The surface this nanobody covers on R325, an uncharacterized protein from Acanthamoeba polyphaga mimivirus, is a patchwork of short strands, a stretch of helix and several loops. Aromatic and aliphatic side chains share it with histidines and charged groups, most of them acidic.

Target sequence: SYVKSDITNKSYLVQNLPNKEEAAHILGIIDKRISILDDYLRENINKFTEYKPYIEQFNNRIKKLTLYENAPDGKYTSFTVDKGKEIALCLRSRKTGQIHDINLVMYVTLHELAHVACPETDHTELFKKIFIFLIKISIDLNIYKHIDYEADPAEYCGLVIDEDLLK

Starting nanobody: EVQLVESGGGLVQAGGSLRLFCAASGFTVSSSDVAWLRQAPGKRREWVALIESDGSTDYAKSVKDRFTISRDNAKNTVSLQMNSLKPEDTAIYFCAKATTGRLGSYSSWGQGTQVTVSS

Predicted structure:
């Protein structure tokens, strides 16, 4: 069902479950944070000359992004459609059924945004470099808080996130 | 460059069958998870079936026991056998390669093949 977020006044496709308003609220926060990141990168592109082609690709692809909650089925919990036209996110723990912490959802979002920015399609060295870059910028903008998931692994939609790329 | 090209779509009567093919280049189908997803008019893309690198398969509840995913390592293709087709199976069907690693995602997509199931 489509549920409106107070954060953005946009409606988001979420699962038709009792906490659907919380799901839409989280997507609203994520959508706003993506906009903050996009604006910052566009305005400061000349400060990041090494990353300039990836920032340009990111800026172009994210313009018409649609966010929605992924269906509950399947191994792959989050994904990007048509290189940034859509990002599907899993929002609910498969262990507890509760909406995941916003910071954890933001980590997964940054992972998908790295695929949007990266010209390569797998988890290459370039992908990792771009992902780390986006993480560091997001920390500086206060839209992501660094968590050492290697020391304190987190369950995300049945997966274990147990890596700290900033070490 | 990773490429995926779907084929085998068409028009079929309800209750009928179709077999879709996904030809892969730039990677080996047995080294990655490969999935079929579909998109009906006006709807978001949804997962249909997965074959993992180890050969394990999984299916969305809506297609379980009607669809079978398989692969041909010699031809570097993945197939989707679709039986007992229903009008709600009408969609563009996409083949996708998943990224490897802890947090996987569908990173490469084909252009899709249309399946239309008439009542």
């Amino acid at each position: 069902s489509y549920v409106k977020s107070d954060i953005t006044n946009k409606s988001y496709l979420v699962q038709n479950l009792p906490n659907k308003e919380e799901a839409a609220h989280i997507l609203g926060i994520i959508d706003k944070r993506i906009s903050i990141l996009d604006d910052y990168l566009r305005e400061n592109i000349n400060k990041f000359t090494e990353y300039k082609p990836y920032i340009e690709q990111f800026n172009n692809r994210i313009k018409k992004l649609t966010l929605y909650e992924n269906a509950p089925d399947g191994k792959y919990t989050s994904f990007t459609v048509d290189k940034g036209k859509e990002i599907a996110l899993c929002l609910r723990s498969r262990k507890t059924g509760q909406i995941h912490d916003i910071n954890l959802v933001m980590y997964v979002t940054l992972h998908e945004l790295a695929h949007v920015a990266c010209p390569e399609t797998d988890h290459t060295e370039l992908f990792k470099k771009i992902f780390i870059f986006l993480i560091k910028i997001s920390i500086d903008l206060n839209i992501y808080k660094h968590i050492d998931y290697e020391a304190d692994p987190a369950e995300y939609c049945g997966l274990v996130i147990d890596e700290d790329l900033l070490k | 460059e990773v490429q995926l090209v779907e084929s085998g779509g068409g028009l079929v009567q309800a209750g009928g069958s179709l077999r879709l093919f996904c030809a892969a280049s730039g990677f080996t189908v047995s080294s990655s998870d490969v999935a079929w997803l579909r998109q009906a008019p006006g709807k978001r893309r949804e997962w249909v079936a997965l074959i993992e690198s180890d050969g394990s398969t999984d299916y969305a509840k809506s297609v379980k026991d009607r669809f079978t995913i398989s692969r041909d390592n010699a031809k570097n293709t993945v197939s989707l056998q679709m039986n007992s087709l229903k009008p709600e199976d009408t969609a563009i069907y996409f083949c996708a390669k998943a990224t490897t690693g802890r947090l996987g995602s569908y990173s490469s997509w084909g252009q899709g093949t249309q399946v239309t199931v008439s009542s």

At the start, the binder's CDR3 loop reaches the target's helix at V108, H111, E112 and H115, and the following loop from T121 to H123. CDR1 and CDR2 meet target K75 and Y76, while framework residues cover target F79 and V81. Every structure and effect described here is a model's prediction, plausible but not checked by experiment.

Q: What does S107D, an added negative charge in the binder's CDR3, do to the starting design?

A: It is predicted to be neutral. The serine rests against target T121 and hydrogen-bonds to its backbone. Aspartate stays against T121 but bonds to the backbone of target D122, close to that residue's own negative charge, so gains and costs may cancel. The starting design remains the running best.

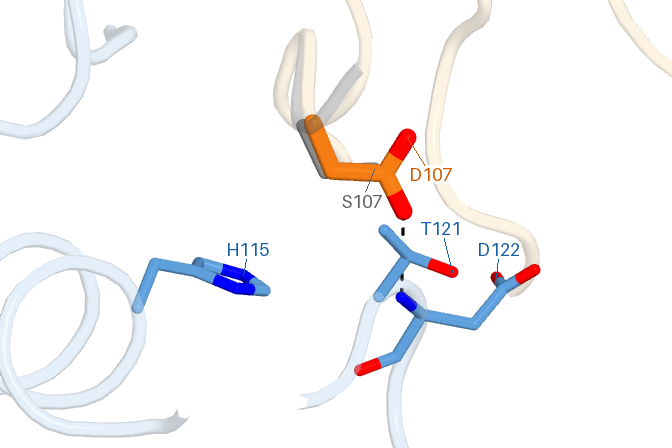
The S107D mutation, with the old side chain in gray, the new one in orange and target H115, T121 and D122 in blue. Only one of the repeated predictions is pictured each time, with dashes for its possible hydrogen bonds; a bond that most other predictions lack is treated as absent in the text.

Q: How does G104Y, a large aromatic in place of a CDR3 glycine, fare?

A: This mutation is expected to hurt, and it is dropped. The glycine only grazes target Y76 and S78. The tyrosine mutant cannot be placed reliably on the target, so there are no contacts to explain the result, although a lack of room for the ring is one possibility.

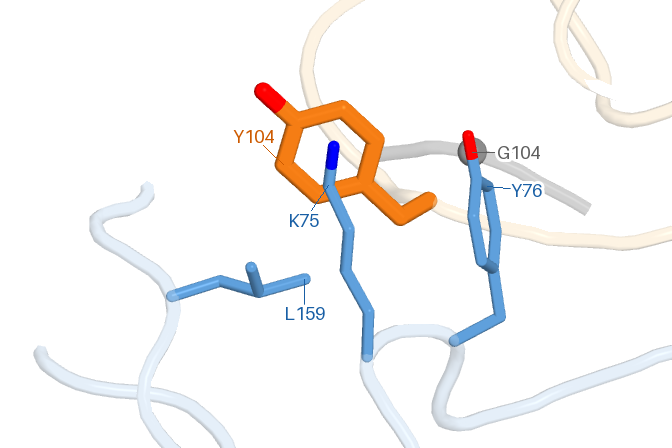
G104Y, shown with target K75, Y76 and L159.

Q: What about the neighboring CDR3 mutations G104P and S105T together?

A: The pair is predicted to be tolerated, with no clear gain, and is not kept. Proline leans on target Y76. Threonine retains the serine's hydrogen bonds to target E112 and the S78 backbone, and adds contact with H115. Elsewhere, binder L103 touches more of the target, but binder D33 and L50 lose their close fit against Y76, which may offset the additions.

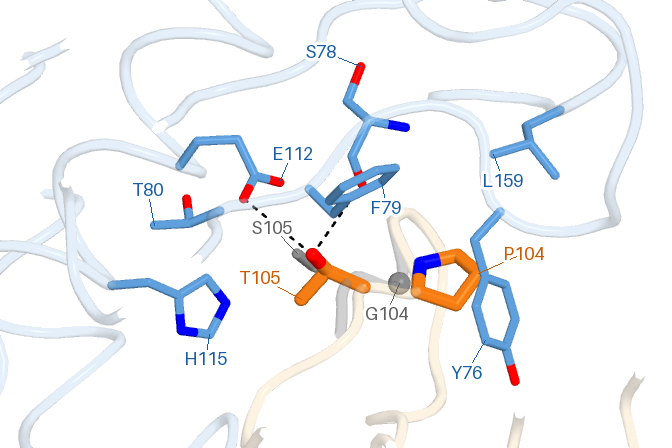
G104P and S105T among target residues including Y76, S78, E112 and H115.

Q: What happens when T100H and S108Y bring two rings into CDR3?

A: The result is predicted to be severely damaging, and both are discarded. Binder T100 uses its backbone to hydrogen-bond with target D122 and H123, while binder S108 hardly reaches target T121. The mutant has no trustworthy modelled placement, and the blame cannot be assigned to either mutation alone.

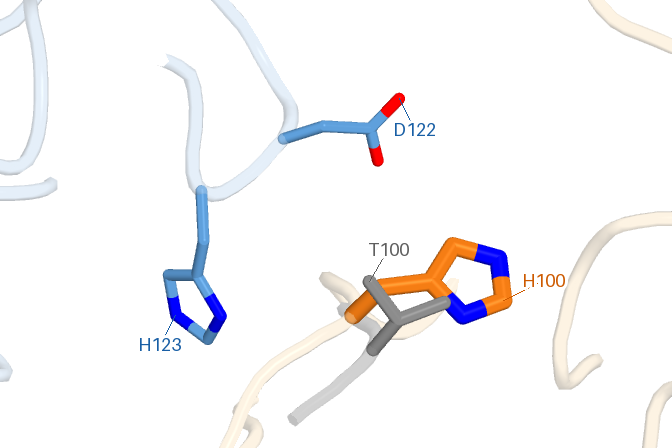
T100H beside target D122 and H123.

Q: How do G104P and S107D behave in combination?

A: Together they are computed to be neutral. Proline again meets target Y76, and aspartate again bonds to the backbone of target D122, near a like charge. Meanwhile binder L50 slips off Y76 and binder T99 loses its hydrogen bond to target H123. The exchange looks roughly even, and the starting design stays.

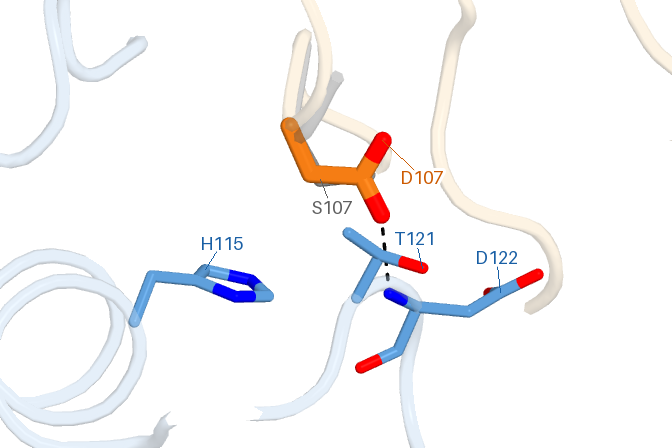
The S107D mutation of this pair, with target H115, T121 and D122.

Q: What does S105T do on its own?

A: It is predicted to be slightly advantageous, and this mutant becomes the running best. Threonine keeps a hydroxyl, so the hydrogen bonds to target E112 and the S78 backbone survive. Its larger side chain also settles against target F79 and H115. The extra methyl group probably fills a little space without sacrificing polar contacts.

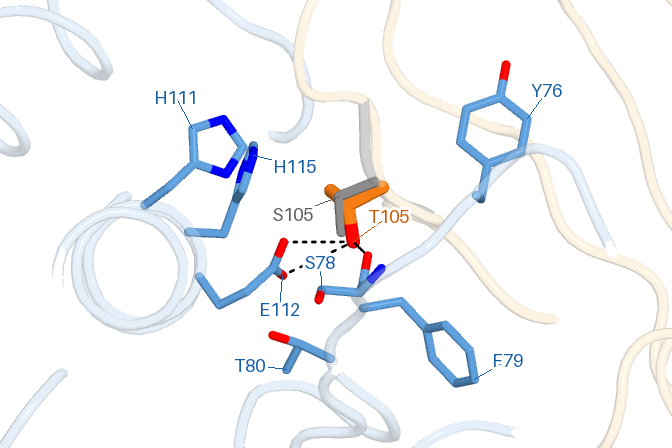
S105T with target residues including S78, F79, E112 and H115.

Q: With T105 in place, what is the effect of A98G and T100G, which remove two CDR3 side chains?

A: The double mutation is expected to help, and both changes carry forward. Binder position 98 gives up most of its contact with target Y76, while the backbone at position 100 switches its hydrogen bond from target H123 to Y76. Binder T105 loses its bond to the target S78 backbone. These contacts do not obviously add up to a gain. Glycine allows backbone angles that other residues resist, so the loop may sit with less strain.

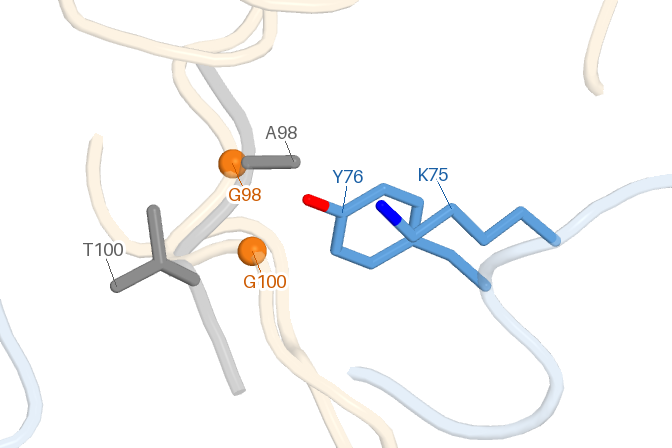
A98G and T100G, shown with target K75 and Y76.

Q: Does it matter if Y106W enlarges an aromatic ring in CDR3?

A: The swap is predicted to be neutral. Tryptophan lies against target Y76 and F79 just as tyrosine does, suggesting that either ring satisfies this aromatic patch. The running best keeps its tyrosine.

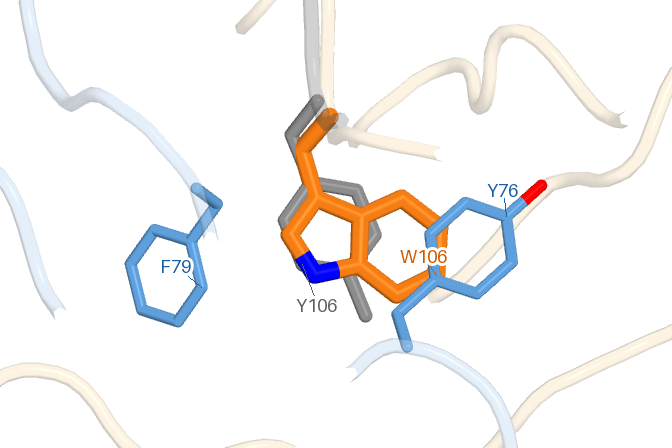
Y106W next to target Y76 and F79.

Q: What if G100T restores the threonine while G98 stays?

A: Reverting is predicted to be tolerated, with little change, so G100 remains. The backbone hydrogen bond at this position returns from target Y76 to H123, and the backbone of binder T99 picks up Y76 instead. Since either residue serves at position 100, A98G is the likelier source of the earlier gain.

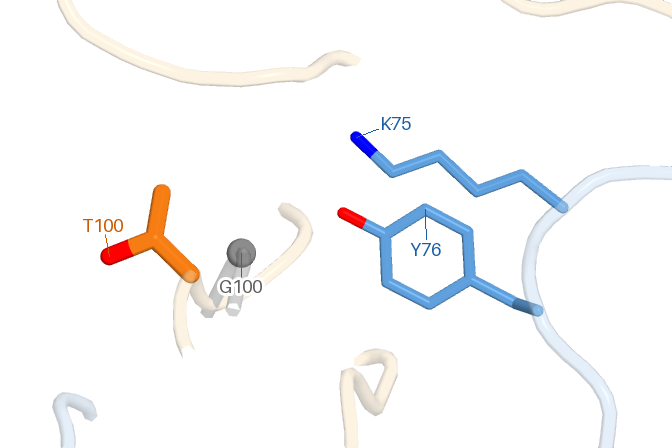
G100T, shown with target K75 and Y76.

Q: How do the conservative CDR3 mutations L103I and T105S fare together?

A: They are computed to make little difference, and neither is kept. Like leucine, isoleucine nestles against Y107, V108 and H111 on the target's helix, though it trades target Y156 for I161. Serine holds the hydrogen bond to target E112 but loses touch with H115. Small opposing effects could be hidden within the pair.

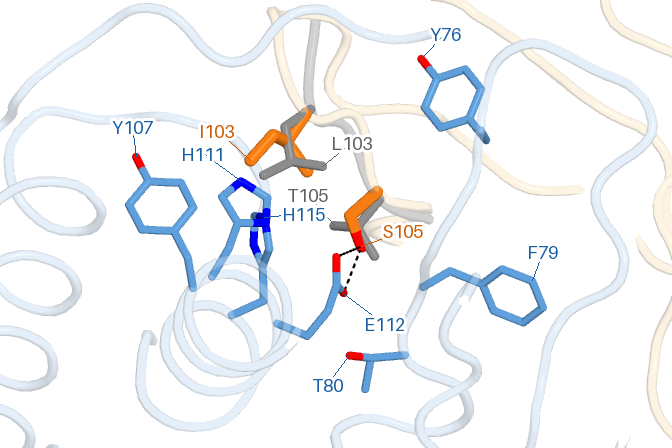
L103I and T105S with target residues including Y107, H111, E112 and H115.

Q: What does S107D do now that the binder carries G98, G100 and T105?

A: Here it is predicted to be beneficial, and it joins the running best. The local picture is familiar: contact with target T121 persists, and the hydrogen bond moves from the T121 backbone to that of D122, despite the like charge. Binder T99 also gains contact with D122, but it did so in the neutral G104P and S107D mutant too. Contacts therefore do not explain the different outcome. Perhaps the more flexible loop accommodates aspartate at less cost.

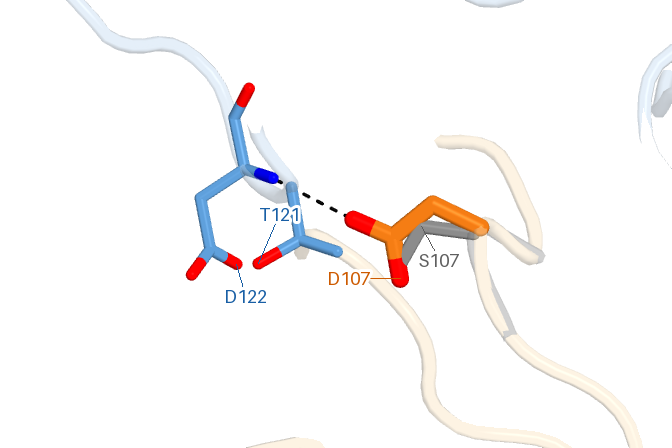
S107D alongside target T121 and D122.

Q: And what does G104P do in this background?

A: The proline is computed to be favorable and is carried forward. Where glycine only brushes the surface, the proline ring sits against target K75 and Y76. Binder T105 regains its hydrogen bond to the target S78 backbone, and framework R44 adds contacts with target E69 and A71, although binder L103 loses its backbone bond to target H111. Proline may steady a loop loosened by the new glycines, which would fit the lack of gain in the earlier proline mutants.

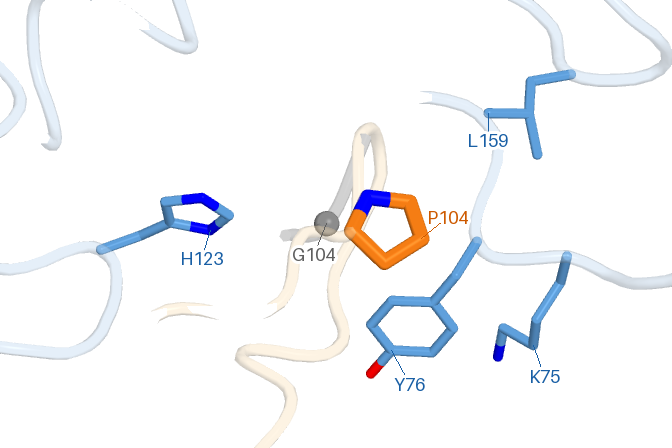
G104P with target K75, Y76, H123 and L159.

Q: What follows from D107M, which replaces the CDR3 acid with a long nonpolar side chain?

A: Methionine is predicted to be deleterious, so D107 stays. The like-charge pairing with target D122 disappears, but so do the hydrogen bond to its backbone and the contact with T121. Methionine lies against target T80 and H115 instead, and framework L37 and R44 lose contacts. A short polar residue holding the target's loop appears to be worth more than relief from repulsion.

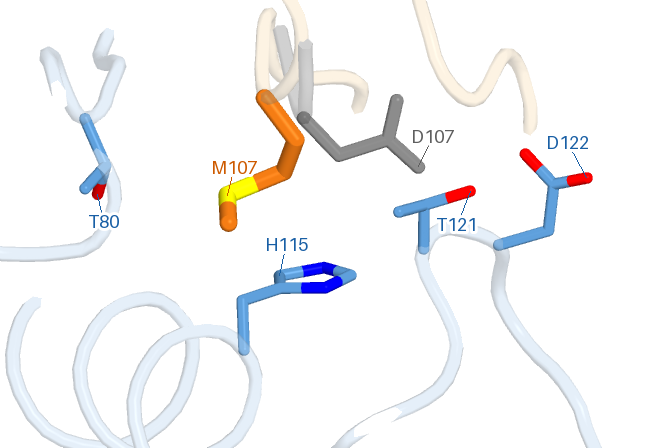
D107M with target T80, H115, T121 and D122.

Q: How does the binder respond to R102T, which removes a positive charge from CDR3?

A: The mutation is predicted to be tolerated but brings no advantage, and R102 is retained. Arginine forms a salt bridge with target D162, whereas threonine merely skims target L159, V160 and E163. The bridge may contribute little, or new contacts made by binder P104 and T105 may compensate.

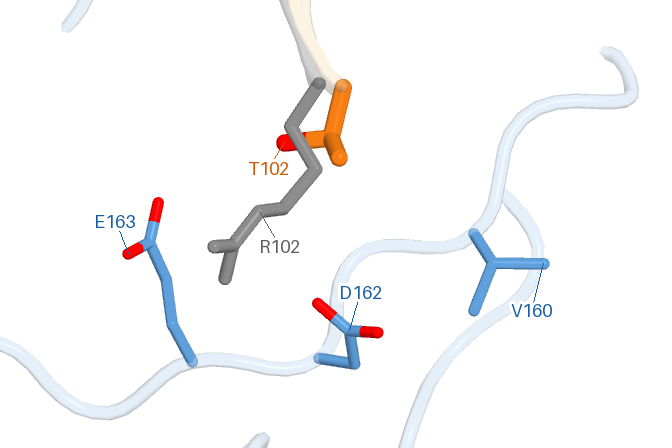
R102T near target V160, D162 and E163.

The best design overall carries A98G, T100G, G104P, S105T and S107D, all in CDR3, and is computed to be far more favorable than the start, with a confidently modelled interface.

Final sequence: EVQLVESGGGLVQAGGSLRLFCAASGFTVSSSDVAWLRQAPGKRREWVALIESDGSTDYAKSVKDRFTISRDNAKNTVSLQMNSLKPEDTAIYFCAKGTGGRLPTYDSWGQGTQVTVSS

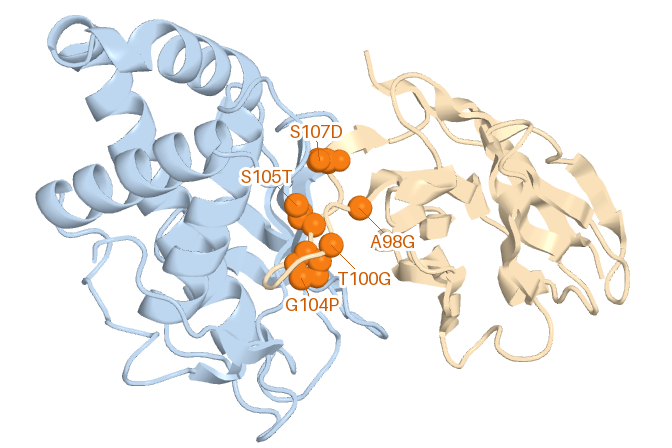
The whole final complex, with the target in pale blue, the binder in pale orange and the side chains that differ from the start as orange spheres.

For this target, the predictions favor a binder that covers the aromatic patch at Y76 and F79, using tyrosine or tryptophan at binder position 106, and sets a branched aliphatic residue at position 103 against the helix. Position 105 suits a small hydroxyl side chain that bonds to target E112, with threonine slightly ahead. Around these, binder E52 and K97 form salt bridges with target K75 and D122, and framework W109 covers target F79 and V81, though no mutant tests their importance.

Loop shape seems to matter as well. The predictions favor glycine at binder position 98, with glycine or threonine at 100. In the glycine-rich loop they also favor aspartate at 107, reaching the backbone of target D122, and proline at 104, against target K75 and Y76, even though that pair is neutral in the starting design. The charge at position 102 looks optional. They disfavor tyrosine at 104, methionine at 107 and, most strongly, histidine at 100 combined with tyrosine at 108.